The target is a bacterial GFA family protein.

Target sequence: MHQGSCLCGAVRYEIDGDIPKITHCHCSMCRKMHGSAFGSYLIVPRSAFRITAGADHIAAYVSSPGVQRTFCRQCGATLQWYEDDPNAVMGVAAGTLDTPLDPPPQKHIFTGSKASWYHIGDDLPRSA

Starting minibinder: GMAREVFREIVRYIREKGKTKEEMIKILEEFIEEFEDMLMGYENDKDLRELLRLLRELKKELEA

Predicted starting complex, target first:
Amino acid sequence: MHQGSCLCGAVRYEIDGDIPKITHCHCSMCRKMHGSAFGSYLIVPRSAFRITAGADHIAAYVSSPGVQRTFCRQCGATLQWYEDDPNAVMGVAAGTLDTPLDPPPQKHIFTGSKASWYHIGDDLPRSA
Amino acid sequence: GMAREVFREIVRYIREKGKTKEEMIKILEEFIEEFEDMLMGYENDKDLRELLRLLRELKKELEA
Repeated sequence: MHQGSCLCGAVRYEIDGDIPKITHCHCSMCRKMHGSAFGSYLIVPRSAFRITAGADHIAAYVSSPGVQRTFCRQCGATLQWYEDDPNAVMGVAAGTLDTPLDPPPQKHIFTGSKASWYHIGDDLPRSA
Repeated sequence: GMAREVFREIVRYIREKGKTKEEMIKILEEFIEEFEDMLMGYENDKDLRELLRLLRELKKELEA
């Protein structure tokens, strides 16, 4: 059982089962949503994720038809990226995880859109 | 459409390379993972989303 929360603690969630991977996405949407060089996401089945407190504090930006990027409306912490398909995986903002996690497989994606001011200093796999 | 044409080509590839149902599922999972990574930066691409829907349905059928 993995647990996480937004910055102010109003929104809390749980993730059942193993977290199979983390992606570090350098696309412009992810950079803007996180205000950072890239967005780090726990990639999990939608069925494994549930909000356990503070659902009424979750705001959503519909970034494309059927795709949502959510955050806490109180503190601004980025929370989720998901499409409406219940059979799809989702992204959970990795920085909101509260419980320890042995590192799963990880990679950088969309590095062709990487912020010009950031240098990737690790040896993780990359795709442009 | 284009999603179904690509889907049919992927199915053909999986059947050629997978000797068992378990191998076919593993190859299919690799395609799904690759397209899921692409979706995060191409979230408004309707053909990509339809292709993923078709591939996920095939996976469920193979696992049944």

All structures and binding outcomes described here come from prediction, and none has been measured.

The first mutant is Y42A/E43H/R49L. The binder's loop residue Y42 rests on target F110, while E43 forms a salt bridge with target R69 and hydrogen bonds to S63, S64 and W81. In helix 3, R49 bonds to the backbone of target P65 and G66. Predicted binding is improved, and this becomes the working design. A42 and H43 only graze the target, but L49 packs against target E83, and binder L39 gains contact with target V67 and E83. Closer nonpolar packing may outweigh the lost polar bonds, though no single replacement can be credited.

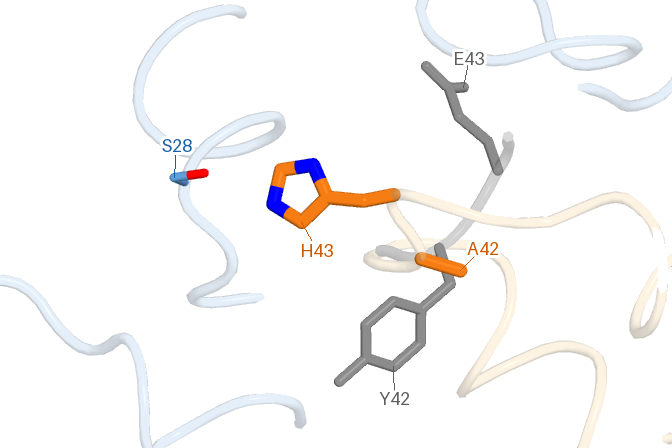
E43H and Y42A near target S28, with the old binder overlaid on the new pose, old side chains gray, new ones orange and target residues blue. The close-ups each come from a single predicted structure, whose polar contacts are dashed; a bond that most other predictions lack is treated as absent in the text.

L39M/A42N/D45I changes L39, which lies against target V67, W81 and E83, the lightly touching A42, and D45, which hydrogen bonds to target S64. The combination is expected to reduce affinity. N42 reaches target F110 and I45 packs on S64 and V67, but M39 loses V67. Branched leucine may fit this patch better than flexible methionine.

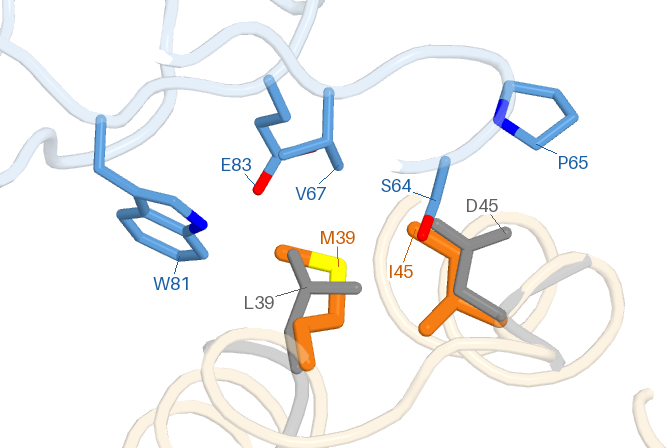
L39M and D45I beside target V67 and W81.

In E33D/E36K/A42E, the helix 2 residues being replaced are E33, which brushes target K21, and E36, which packs on target V89. Predicted binding is greatly reduced. D33 pairs with target K21 and K107, K36 adds contact with W81, and E42 bonds to S28. However, binder D37 loses its bridge to K21 and binder M40 slips off target C30 and I109, suggesting that the new contacts come at the expense of central ones.

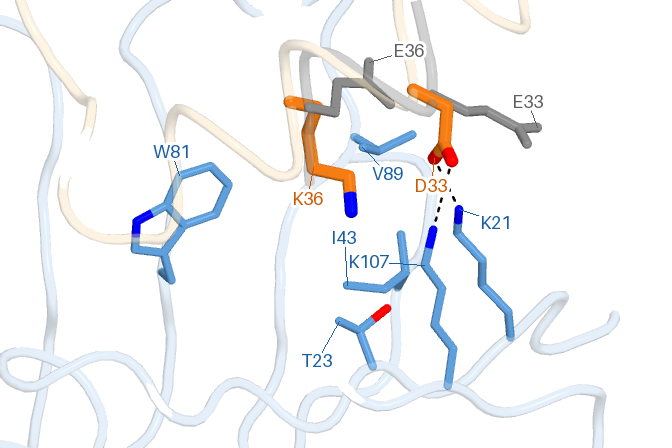
E36K and E33D with target K21, W81, V89 and K107.

E33Y/D37Q/M40D involves that center directly. Alongside E33, D37 bridges target K21 and K107, and M40 sits among target C25, C30, Y41, W81 and I109. Expected affinity falls sharply, and the binder cannot be placed reliably. Putting a carboxylate in a hydrophobic pocket is probably costly, as is neutralizing the partner of the lysines.

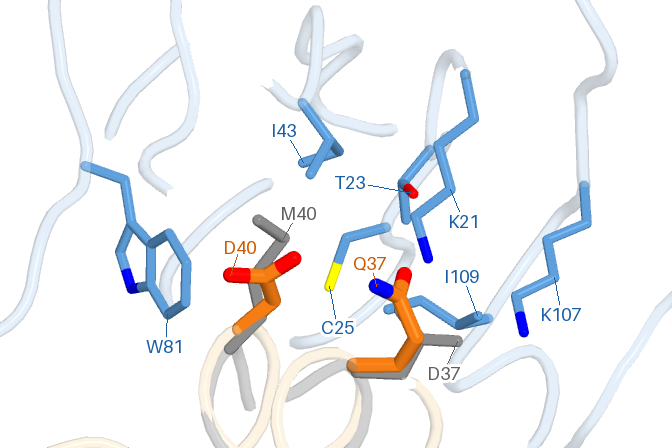
M40D and D37Q on the earlier pose, near target K21, W81 and I109.

L49A/R56L/K60Q lies entirely in helix 3. L49 packs on target E83, R56 forms salt bridges with target E83 and D85, and K60 has no stable partner. These replacements are expected to reduce affinity substantially. Q60 bonds to target N87, but A49 hardly reaches E83, and L56 keeps only the packing on A88. The acidic patch is left without its arginine, a likely contributor.

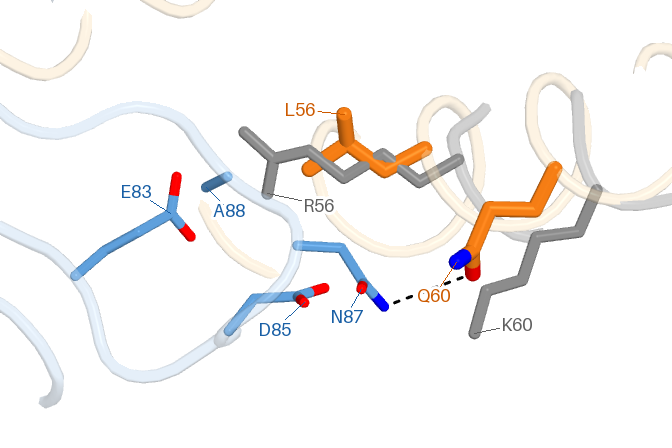
R56L and K60Q beside target E83, D85 and N87.

E36W/L39E/K60Y replaces the free K60 together with E36 and L39, which cover target V89 and W81 respectively. Predicted binding drops steeply, with no dependable pose. E39 would bring a negative charge next to target E83, and tryptophan may be too bulky at binder position 36.

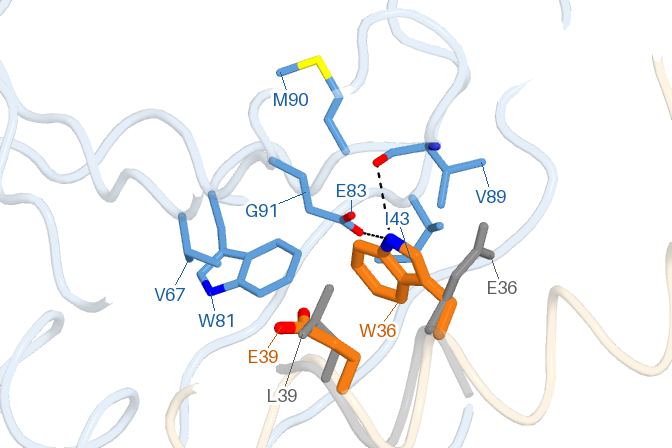
E36W and L39E near target W81, E83 and V89.

With D45L/L49D/L52V, the binder changes its hydrogen bond partner for target S64 and the leucines facing target E83, of which L52 makes only glancing contact. Affinity is expected to be much lower, and the model settles on no clear complex. Repulsion between D49 and target E83 is a plausible cause.

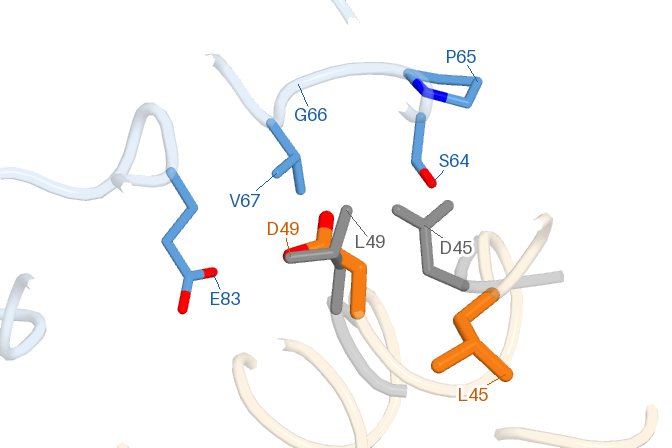
L49D and D45L near target S64, V67 and E83.

E36D/D37E/K60E shortens the acid on target V89, lengthens the one bridging target K21 and K107, and reverses the charge of K60. Predicted binding is markedly reduced. E37 keeps the bridges, but D36 lies close to the like-charged target E83, and binder L49 loses its packing there. Charge clashes and altered reach could both matter.

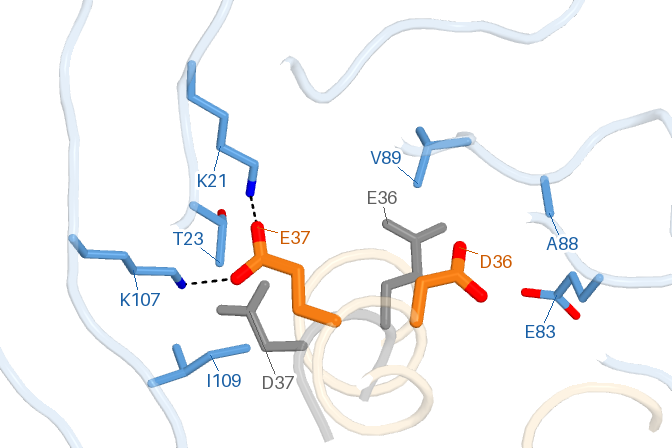
D37E and E36D with target K21, E83 and K107.

E36I/L39M/L49V alters the binder's contacts along the target strands carrying V67, W81, E83 and V89. A large loss of affinity is predicted, and the pose is uncertain. Isoleucine and valine branch close to the backbone and suit helices less well, so shape may count here as well as hydrophobicity.

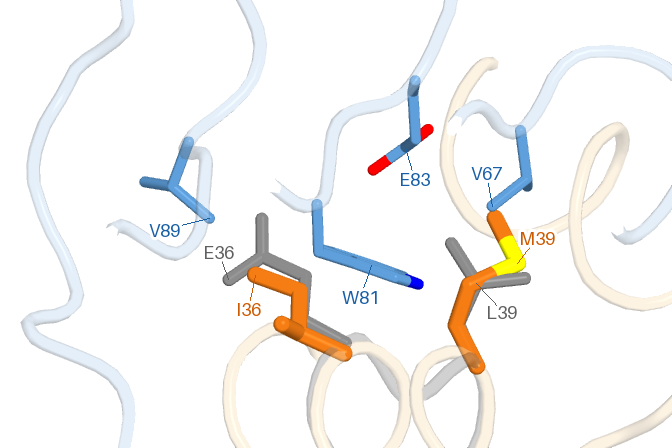
L39M and E36I against target V67, W81 and V89.

D37S/L39K/D45S replaces the aspartates that engage target K21, K107 and S64, plus the leucine on target W81. Predicted binding is far weaker, without a reliable placement. Serine cannot form salt bridges, and although K39 could in principle pair with target E83, it would put a charge against nonpolar V67 and W81.

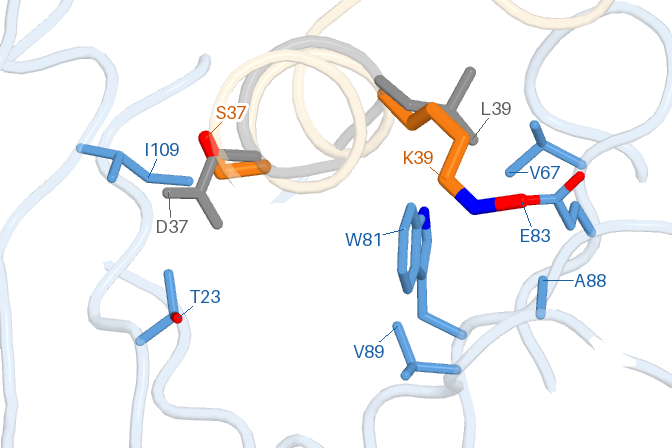
L39K and D37S near target W81, E83 and I109.

M40F/L49Y/R56M changes the methionine in the target's pocket and the helix 3 residues that grip target E83. It is expected to reduce affinity severely, and yields no trustworthy pose. A rigid ring may not fit where methionine bends into place, and M56 offers the target's acids no charge.

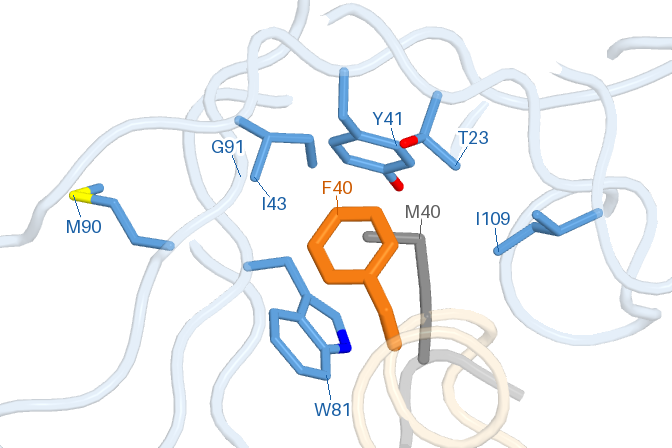
M40F among target Y41, W81 and I109.

In G41A/L52F/R56T, the original G41 skims target C27, M29 and F110, L52 skims E83, and R56 bridges E83 and D85. Expected affinity is much reduced, and the binder's position is unresolved. There may be little room for a side chain at binder position 41, though losing the arginine could be enough.

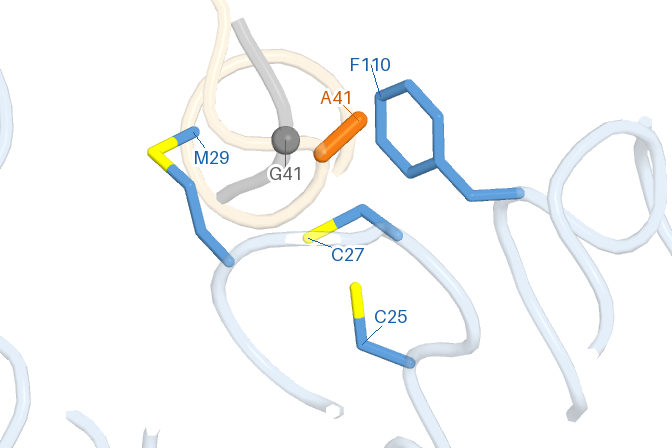
G41A on the earlier pose, facing target C27, M29 and F110.

E36P/M38S/R56K replaces E36 on target V89, M38 at the edge of target F110, and the bridging R56. Predicted binding suffers heavily, with no convincing complex. Proline probably disrupts helix 2, so the result says little about whether lysine can stand in for arginine.

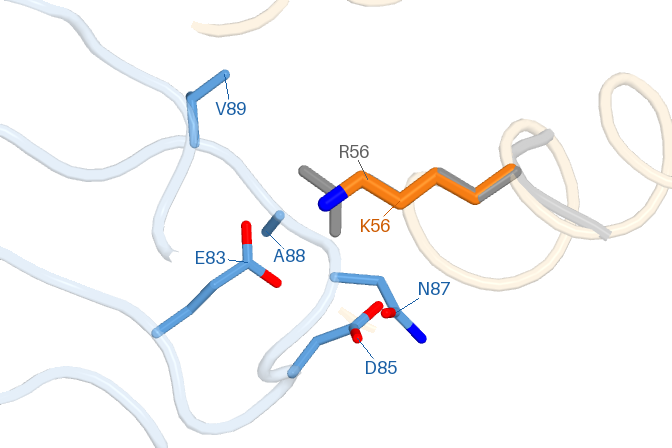
R56K on the earlier pose, near target E83 and D85.

D37E/D45E/L52M lengthens the acids facing the target's lysines and S64, and swaps the leucine near target E83. These conservative replacements are expected to reduce affinity strongly. E37 retains its salt bridges and M52 remains peripheral, while E45 loses the bond to target S64. The contacts do not account for so large a drop.

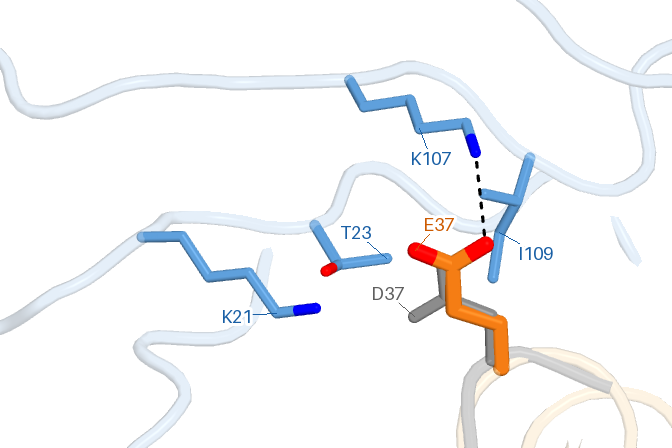
D37E beside target K21, K107 and I109.

M38E/A42V/D45N changes M38 and A42, both lightly touching target F110, and D45 at target S64. Predicted binding is essentially unchanged, so the working design stays. V42 packs on F110, and N45 bonds to S64 and the P65 backbone, while binder L49 loses target E83. Gains and losses may cancel, and binder position 45 seems not to need a charge.

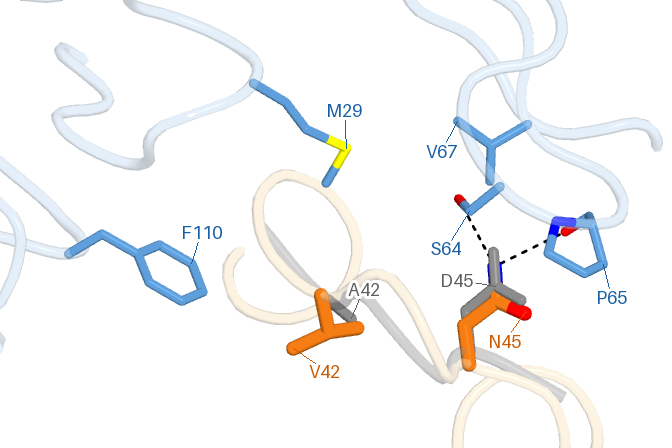
D45N and A42V with target S64, P65 and F110.

M38I/D45E/L52M revisits the binder residues beside target F110, S64 and E83. Predicted affinity declines considerably. E45 finds no steady partner, and binder L39 leaves target V67, although binder N44 gains a backbone bond to S64. D45E/L52M recurs in this loss, which casts suspicion on the pair without separating them.

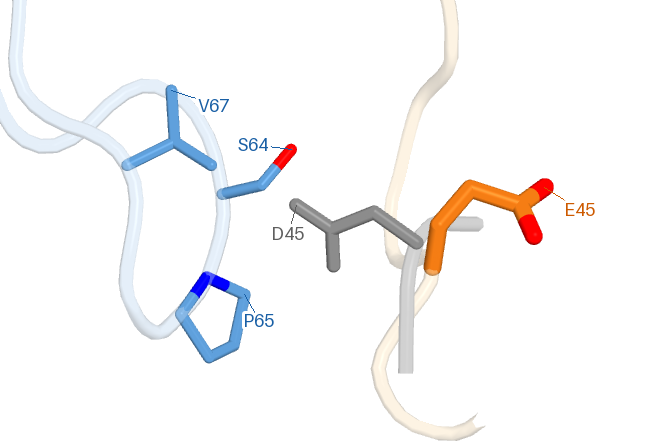
D45E near target S64, P65 and V67.

E33H/D37T/G41L replaces the acids near target K21 and the glycine close to target M29 and F110. Predicted binding is drastically reduced, and no pose is well supported. The target's lysines lose their countercharge, and L41 may hold helix 2 away from the surface.

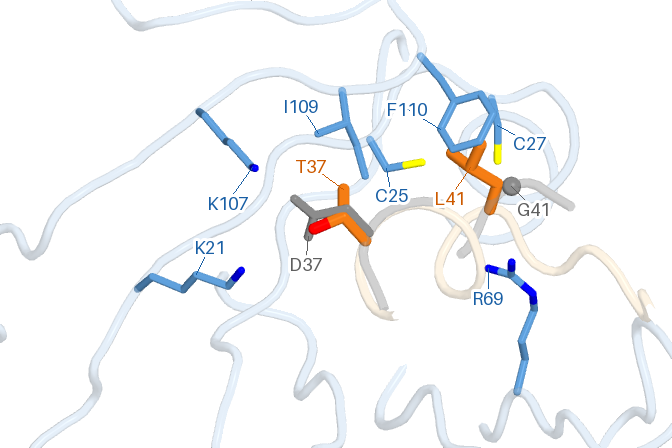
D37T and G41L on the earlier pose, near target K21, K107 and F110.

M38L/D45P/L52G changes M38 and L52, marginal contacts of target F110 and E83, and D45, bonded to target S64. It is expected to enhance affinity and becomes the working design. P45 packs on target S64, P65 and V67, binder A42 gains a backbone bond to S64, and binder R56 reaches target N87. L38 stays peripheral and G52 has no steady contact. Proline is well tolerated at the start of a helix, and its compact ring may fit the target loop, though its effect is not isolated.

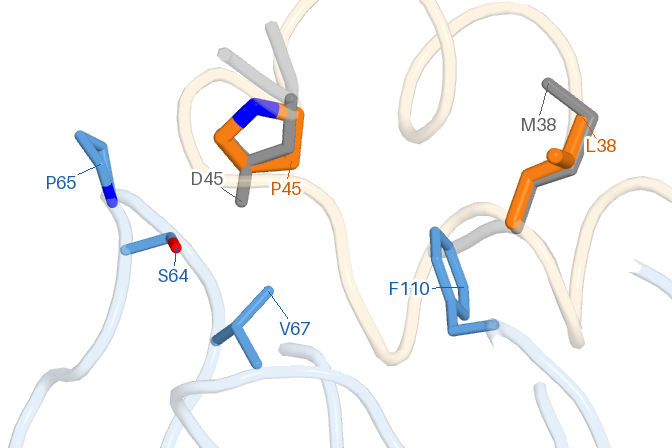
D45P and M38L with target S64, P65, V67 and F110.

The best design overall carries M38L/Y42A/E43H/D45P/R49L/L52G. Its modelled interface is confident, and its predicted binding is much improved over the start.

Final sequence: GMAREVFREIVRYIREKGKTKEEMIKILEEFIEEFEDLLMGAHNPKDLLELGRLLRELKKELEA

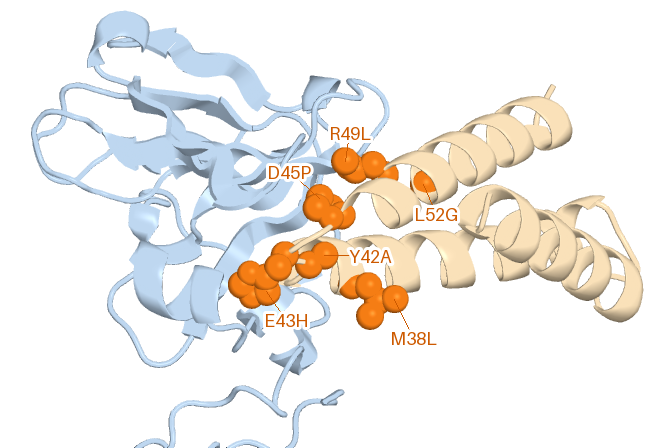
The final complex, with the target pale blue, the binder pale orange and the changed side chains as orange spheres.

The predictions favor a binder anchored by helix 2, with flexible, hydrophobic M40 in the pocket around target Y41, W81 and I109, and L39 covering target V67 and W81. Charges flank this core: binder D37, supported by E33, meets the target's K21 and K107 patch, and binder R56 meets target E83 and D85. Binder E36 is best kept against target V89, and position 41 kept as glycine. The target's S64 to V67 stretch appears to suit compact nonpolar packing from binder P45 and L49, while binder positions 38 and 42 look more tolerant.

The predictions disfavor charges at binder positions 39 and 40, added acids near target E83, proline within helix 2, and even a longer acid at binder position 37 or 45. Because every mutant combines replacements, each of these preferences remains an inference.